# Mutating an antibody Fv against a DndE family protein

The target is a DndE family protein from Methanomethylophilus alvi: MIDTMSSKLKLSKVATQQVDALSKVLGLKRNIICRIALGMSVNLENPPNDEKDTSGQEFNQSTIVGVDEMILTALIANQYKCRIDPDKFFSTYVRLEIVRGLDLMYKIYMRINSPTEFMKEICKLA

The starting Fv, with heavy and light chains each numbered sequentially: VH: QVQLQQPGAELVKPGASVKLSCKASGYTFTDYSMHWVKQRPGRGLEWIGRINAGFNYIAYNEKFKSKATLQVDKPSSTAYMQLSSLTSEDSAVYYCARGSEKNGISLAYWGQGTTLTVSS VL: QAVVTQESALTTSPGETVTLTCRSSTGAVTDNNFANWVQEKPDHLFTGLIGGTSDRNPGVPARFSGSLIGDKAALTITGGQTEDEAIYFCALFIIDTAVFGGGTKLTVL

Predicted starting complex, target first:
């Protein structure tokens, strides 16, 4: 695929395991879990750390971002305190946010074993 | 107060199956995972797996996937572990354990253990 | 499979501070391993002390603390008591599986 390579992202193997576990626990599709993870991560003050492993699950932009590209770009740019490269929006910037967000969700799940308390904590962070 | 009650002993024949129980009280059963741990004499501890009735989620140690089956009965607040195709290697003390209120994957509260003896 | 390594034995004295460590063969121990510390006293009396690296379980004395030191999980007993003589196991969650260390026999003389 020469065109629209920026419209795909690939998670790390660890993030793929996390989204699979969370999907099973919550009874939600993987793309829905990733959308929650994205929302949690973009609300944080600092940008996510780099992640070089891209050998996991692939997602298309249409299933994750939908119509929110403008607002997500602004939120991510605010974290970096600069303009972000629009050609890397989904494949790099959104990917890193999802990886961080999945890790946060997974840590919450692993610490809070009550379904009710888990959902309360997720709502606070998103 | 959290209490986890286990039978003291089980005696079974090789090749049979056994269903070990852990009756929980003093908390909302479906809010926590129940962990299962194996201890053989002179050896350390081995984590077998966990089950969360509220999330319908079970995680197994890969070593025990073909040996153990975790189940719950919500009305009786009882967790079960079935061990199949028993051999002398399965003779051990088996514990159930629950996490703390703050950290559900912690091993905060322990049952007294069931001593399983596999003998012909 | 991961191997979790602890000191086999340590000796301390009443009032002294002692630190037990827990190392993973798969890499540095982090908060994502949710390190647990469990105490075994005679007659198979198990008590969970610490979970999630540093979260003290209800009723556990304040002299027990958990942390990360370098690449290892650590249990520190500040001002050890004679009743702290026991075997201490660590457990690390690696992805969705827990692995116990071999246990540390703590002697208080």
């Amino acid at each position: 695929m020469i065109d629209t390579m920026s419209s795909k992202l690939k998670l790390s193997k660890v993030a793929t395991q996390q989204v699979d576990a969370l999907s099973k626990v919550l009874g939600l599709k993987r793309n829905i879990i990733c959308r929650i993870a994205l929302g949690m991560s973009v609300n944080l003050e600092n940008p996510p750390n780099d992640e070089k492993d891209t050998s996991g699950q692939e997602f298309n932009q249409s299933t994750i971002v939908g119509v929110d590209e403008m607002i997500l770009t602004a939120l991510i740019a605010n974290q970096y305190k600069c303009r972000i490269d629009p050609d890397k929006f989904f494949s790099t910037y959104v990917r890193l946010e999802i990886v961080r967000g999945l890790d946060l969700m997974y840590k919450i799940y692993m610490r809070i074993n009550s379904p009710t308390e888990f959902m309360k904590e997720i709502c606070k962070l998103a | 107060q959290v209490q986890l009650q286990q039978p003291g002993a089980e005696l079974v024949k090789p090749g049979a199956s056994v269903k070990l129980s852990c009756k929980a009280s003093g908390y909302t059963f479906t809010d926590y995972s129940m962990h299962w741990v194996k201890q053989r004499p002179g050896r350390g501890l081995e984590w077998i797996g966990r089950i969360n009735a509220g999330f319908n989620y079970i995680a197994y140690n890969e070593k025990f996937k073909s040996k153990a089956t975790l189940q719950v009965d919500k009305p009786s607040s009882t967790a079960y572990m079935q061990l199949s195709s028993l051999t002398s290697e399965d003779s051990a003390v088996y514990y159930c354990a629950r996490g703390s209120e703050k950290n559900g994957i912690s091993l905060a509260y322990w049952g007294q253990g069931t001593t399983l003896t596999v003998s012909s | 499979q991961a191997v979790v390594t602890q000191e086999s034995a340590l000796t301390t004295s009443p009032g002294e501070t002692v630190t037990l460590t827990c190392r993973s063969s798969t890499g540095a121990v982090t908060d994502n391993n949710f390190a647990n510390w469990v105490q075994e006293k005679p007659d198979h009396l198990f008590t969970g002390l610490i979970g999630g690296t540093s979260d003290r379980n209800p009723g556990v004395p304040a002299r027990f603390s958990g942390s990360l030191i370098g690449d290892k999980a650590a249990l520190t007993i500040t001002g050890g008591q004679t009743e702290d003589e026991a075997i201490y196991f660590c457990a690390l969650f690696i992805i969705d599986t827990a692995v116990f260390g071999g246990g540390t026999k703590l002697t208080v003389l």

None of these binders has been made or tested, so every structure and binding effect is a prediction.

## CDR-H2 and the light-chain loops

Q: What does light D96G, in CDR-L3, do to the starting design?

A: It is predicted to impair binding. The aspartate only grazes target Y106 and M110, and the mutant cannot be placed reliably, so contacts do not explain the loss. Glycine may loosen the loop.

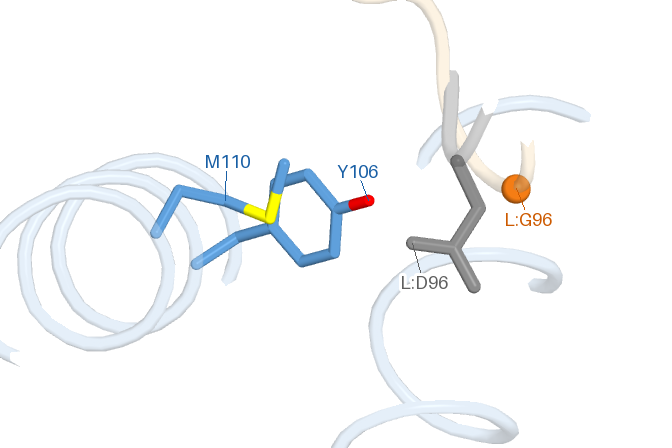
Light D96G beside target Y106 and M110, with the old side chain gray, the new residue orange and the target blue. Each close-up shows one of several predicted models, with close polar atoms joined by dashes; the discussion ignores those that don't recur across predictions.

Q: How does heavy N52P/light F34L, in CDR-H2 and CDR-L1, compare with the start?

A: It scores below the start. Heavy N52 hydrogen-bonds to target N113, and light F34 rests against target K107, M110 and R111. The new pose is uncertain, but proline lacks the amide and leucine the broad ring, so either could be responsible.

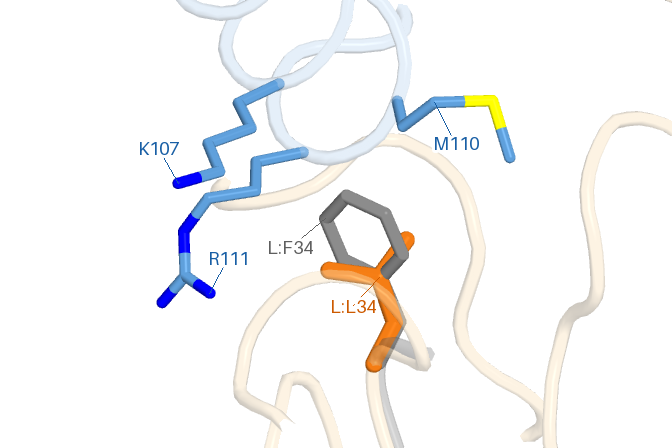
Light F34L, overlaid on the earlier pose, with target K107, M110 and R111.

Q: What follows from heavy F55R/light D55E, in CDR-H2 and CDR-L2?

A: Predicted binding is weaker. Heavy F55 covers target V25, Y109, P115 and F118, a largely nonpolar patch that probably suits arginine poorly. Light D55 forms a salt bridge to target R111, which a longer acid might shift. Without a dependable pose, neither explanation is established.

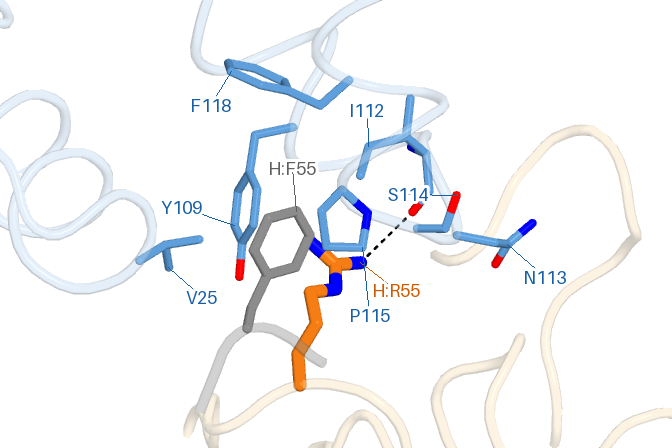
Heavy F55R among target V25, Y109, P115 and F118.

Q: How does heavy N52L/F55A, entirely within CDR-H2, fare?

A: Predicted affinity increases, and this design becomes the running best. Heavy L52 gives up the hydrogen bonds to target N113 and only brushes that area, while heavy A55 keeps just target P115. Heavy S33 and S100 gain backbone hydrogen bonds with target N113, although heavy R50 loses its packing against target M110, and light F34 against target R111. The interface appears to resettle, and this design alone cannot show which mutation helps.

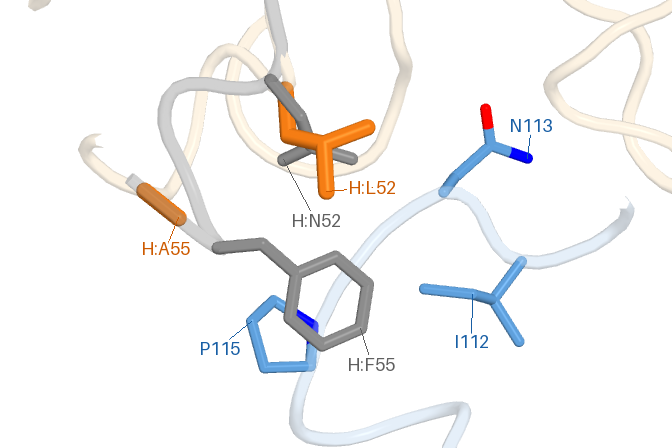
Heavy N52L/F55A near target I112, N113 and P115.

Q: With heavy N52L/F55A carried forward, what does heavy A55K do?

A: It is predicted to destabilize the complex greatly. Alanine sits against target P115, whereas the lysine design has no trustworthy pose. A long, charged side chain is probably costly on this nonpolar surface.

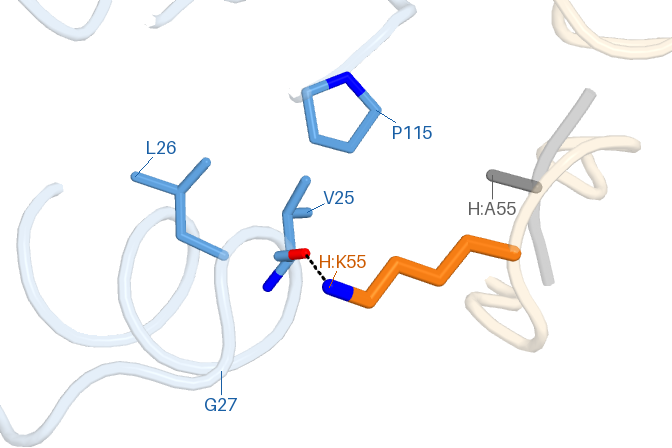
Heavy A55K beside target V25, L26, G27 and P115.

## CDR-H3 and the surrounding loops

Q: What is the effect of heavy I58E/S100N, in CDR-H2 and CDR-H3?

A: The design scores below the running best. Heavy I58 scarcely reaches target K24, and heavy S100 has a backbone hydrogen bond with target N113. The new contacts are unresolved. Asparagine might distort the loop, or glutamate might fit its surroundings poorly.

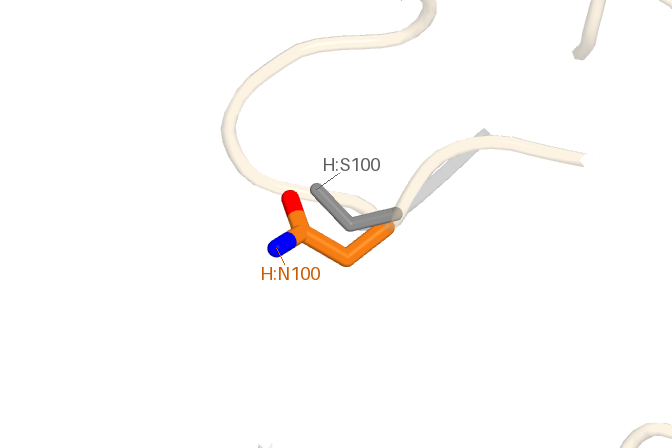
Heavy S100N, overlaid on the earlier pose, with no target residue close enough to draw.

Q: What happens when light N32Q lengthens an amide in CDR-L1?

A: Predicted affinity decreases. In the running best, light N32 makes only glancing contact with target D103 and K107. Extra reach might seem useful, but no reliable pose emerges, and the contacts leave the decline unexplained.

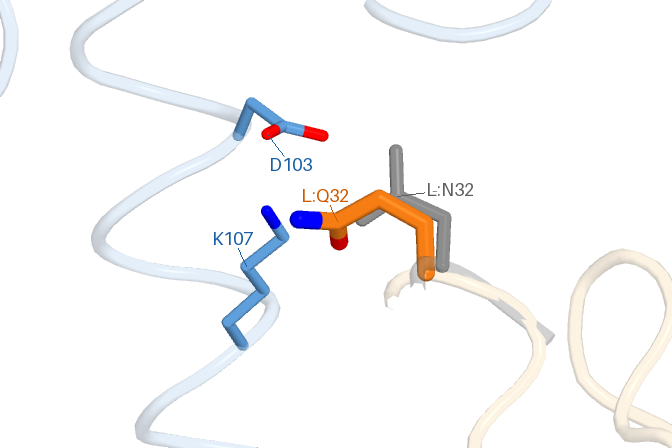
Light N32Q, overlaid on the earlier pose, near target D103 and K107.

Q: How does an acid in CDR-H2, heavy A55E, perform?

A: Predicted binding is much weaker. Alanine's contact with target P115 gives way to an uncertain pose. Since lysine also loses heavily, the likely problem is burying a charge of either sign.

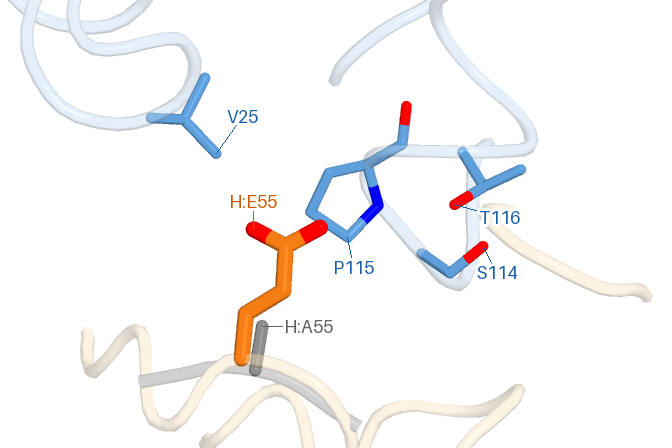
Heavy A55E, overlaid on the earlier pose, with target V25, S114, P115 and T116.

Q: What comes of adding side chains to CDR-H3 with heavy G99A/G104D?

A: The pair is predicted to impair binding severely. Heavy G99 lies at the edge of target N113, and heavy G104 hydrogen-bonds to target R111, backbone to backbone. The mutant's placement is unclear, but side chains could crowd this close approach or disfavor a loop shape that glycine allows.

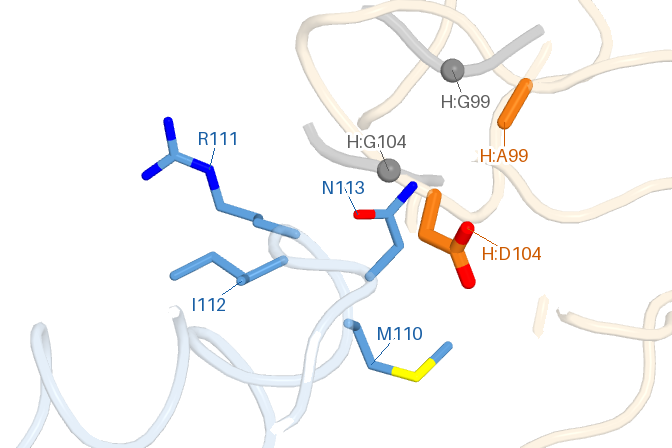
Heavy G99A/G104D alongside target M110, R111, I112 and N113.

Q: Where does heavy Y57H/light F34M, in CDR-H2 and CDR-L1, land?

A: It scores far below the running best. Heavy Y57 lies against target K24, V25 and Y109 and hydrogen-bonds to the last, while light F34 covers target K107 and M110. The replacements cannot be located with confidence. Losing either broad aromatic face plausibly weakens the packing.

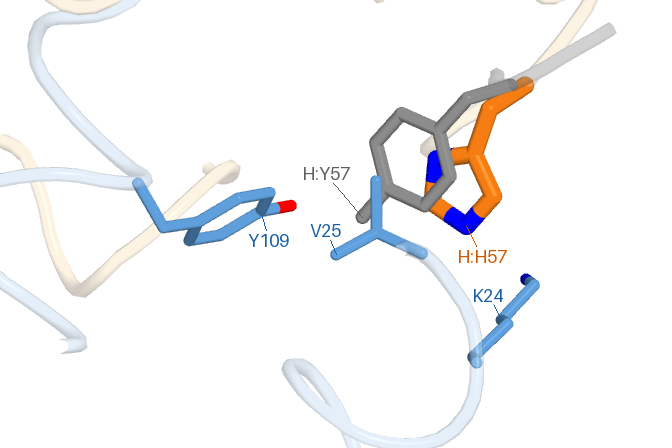
Heavy Y57H, overlaid on the earlier pose, with target K24, V25 and Y109.

Q: What about heavy Y32I/light D96G, in CDR-H1 and CDR-L3?

A: Predicted affinity decreases sharply. Heavy Y32 leans on target N113, and light D96 skims target Y106 and M110. The mutant has no settled pose. Light D96G is unfavorable alone in the starting design, and removing the tyrosine ring may add to that cost.

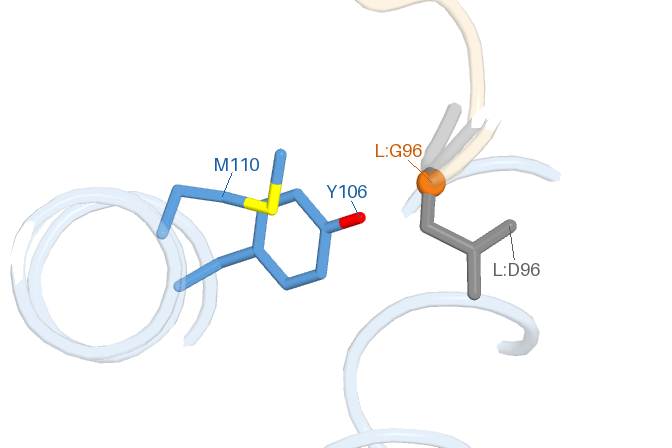
Light D96G, overlaid on the earlier pose, next to target Y106 and M110.

Q: How does heavy I105N/light D96G, pairing CDR-H3 with CDR-L3, behave?

A: It is predicted to destabilize the complex substantially. Heavy I105 makes hydrophobic contact with target M110, which light D96 only grazes. Polar asparagine is probably a poor partner for methionine, but the pose is doubtful and the glycine may share the blame.

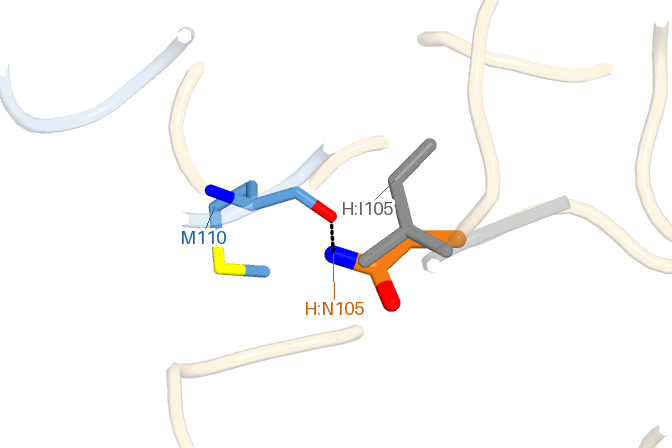
Heavy I105N facing target M110.

## CDR-H1, CDR-H2 and CDR-L3

Q: What does heavy D31L/L52R, in CDR-H1 and CDR-H2, produce?

A: Predicted binding is far weaker. Heavy D31 and L52 both sit loosely by target N113, with the leucine also near target I112 and P115. Such faint contacts explain little, and the new ones are unknown. Arginine may be too large or too polar for this space.

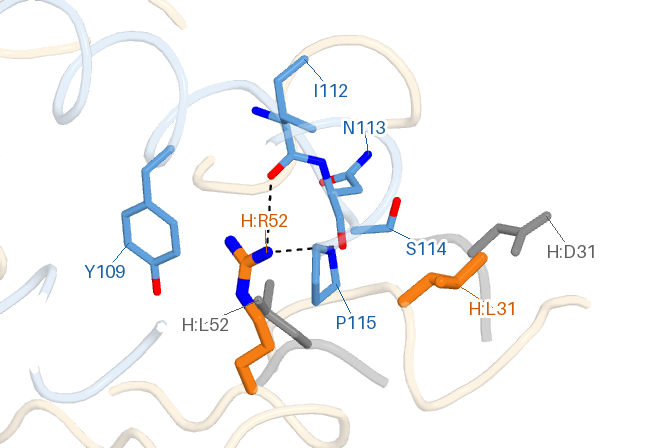
Heavy D31L/L52R with target Y109, I112, N113, S114 and P115.

Q: What happens when heavy A55F returns the starting residue to this CDR-H2 position?

A: Predicted affinity increases greatly, giving a new running best. Where alanine meets only target P115, the ring also reaches target V25, L26, N113, S114 and F118, probably burying much more nonpolar surface. Heavy D31 gains packing and hydrogen bonds with target S114. In exchange, target N113 loses its packing with heavy Y32 and its backbone hydrogen bond with heavy S33, and heavy Y57 stops packing against target Y109.

This design differs from the start only by heavy N52L. The earlier gain therefore seems to come from leucine, despite the accompanying alanine.

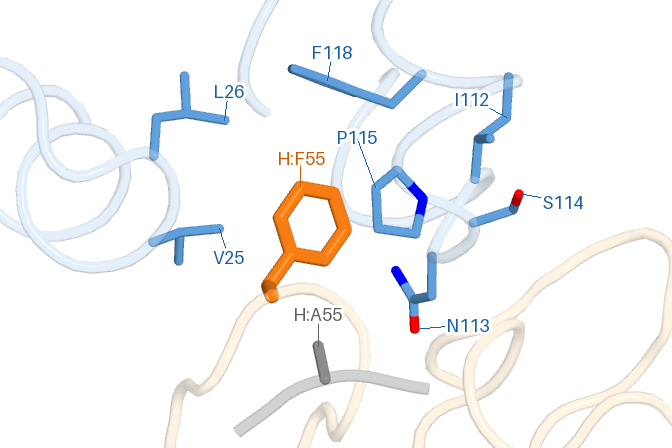
Heavy A55F among target V25, L26, N113, S114, P115 and F118.

Q: Building on that design, what does heavy F55L do in CDR-H2?

A: It is predicted to impair binding markedly. Of the ring's partners, leucine retains only target P115. Heavy D31 also loses its hydrogen bonds to target S114, and heavy L52 its packing with target Y109. Hydrophobicity alone appears insufficient without the ring's size and shape.

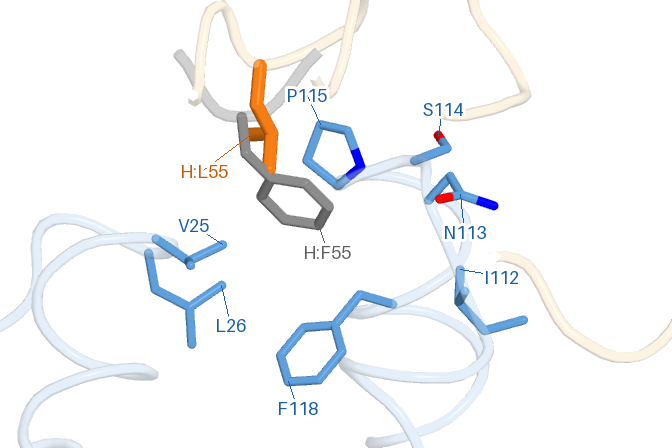
Heavy F55L among target V25, L26, N113, S114, P115 and F118.

Q: How does heavy L52N/G54W, also in CDR-H2, compare?

A: It scores far below the running best. Heavy position 52 trades packing against target Y109 for a hydrogen bond to target N113. Tryptophan presses on target S114 and P115, where glycine hardly touches the proline, and heavy F55 gains target Y109. However, heavy D31 loses its packing and hydrogen bonds with target S114. Tryptophan may displace it, though undoing the favorable leucine probably costs something too.

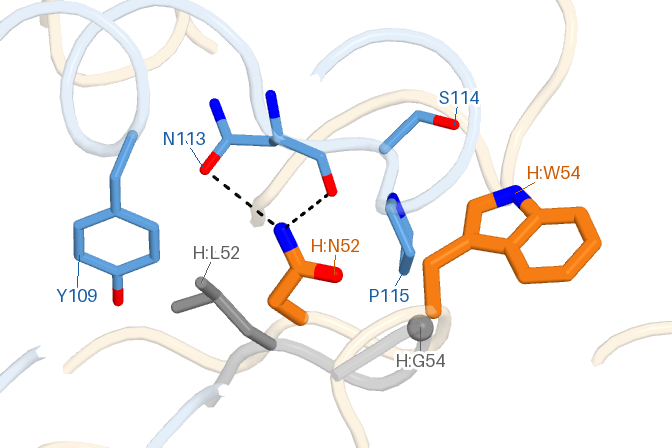
Heavy L52N/G54W near target Y109, N113, S114 and P115.

Q: What results from heavy L52I/light D96E, in CDR-H2 and CDR-L3?

A: The pair is predicted to improve binding and is kept. Heavy I52 preserves the packing against target Y109 and adds target N113. Light D96 hydrogen-bonds to target Y106 in the preceding running best, whereas the longer glutamate bonds to both Y106 and Y109 and lies against them and target A21. Heavy S33 regains its backbone hydrogen bond with target N113, while heavy F55 loses target S114. Either mutation, or both, could supply the gain.

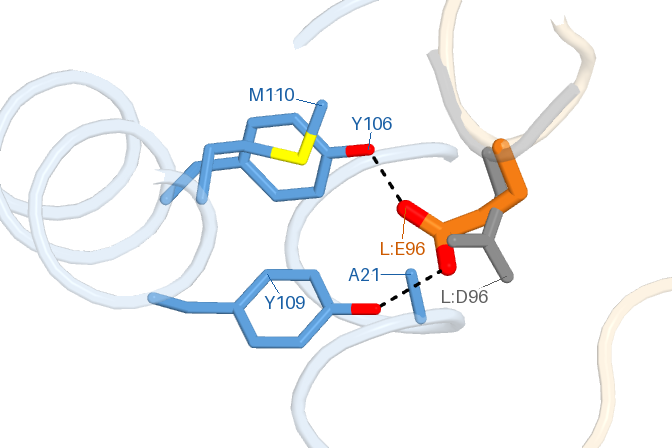
Light D96E with target A21, Y106, Y109 and M110.

## The whole interface

The best design overall carries heavy N52I/light D96E and scores far above the start: VH: QVQLQQPGAELVKPGASVKLSCKASGYTFTDYSMHWVKQRPGRGLEWIGRIIAGFNYIAYNEKFKSKATLQVDKPSSTAYMQLSSLTSEDSAVYYCARGSEKNGISLAYWGQGTTLTVSS VL: QAVVTQESALTTSPGETVTLTCRSSTGAVTDNNFANWVQEKPDHLFTGLIGGTSDRNPGVPARFSGSLIGDKAALTITGGQTEDEAIYFCALFIIETAVFGGGTKLTVL

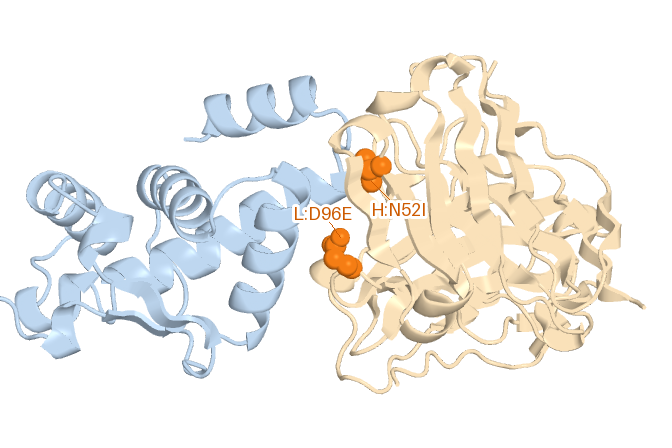
The final complex, with the target pale blue, the binder pale orange and the side chains that differ from the start as orange spheres.

The predictions favor phenylalanine at heavy 55, spread over target V25, L26, P115 and F118. Beside it, they favor leucine or isoleucine at heavy 52, against target Y109. At light 96, glutamate appears well suited to reach the hydroxyls of target Y106 and Y109, although its effect is never isolated.

The modelled interface also rests on aromatic heavy Y57 against target K24 and V25, and on nonpolar heavy I105, light F34 and light F93 around target M110. Compact polar residues supply hydrogen bonds: heavy D31 to target S114, heavy S33 to target N113, and light N32 to target D103 and K107. Heavy G104 meets the backbone of target R111.

The predictions disfavor charged or smaller side chains at heavy 55, glycine at light 96 and glutamine at light 32. With less certainty, because these mutations come in pairs, they also disfavor proline or arginine at heavy 52, replacing the glycines at heavy 54, 99 and 104, and trimming or polarizing the packing side chains at heavy 57, heavy 105 and light 34.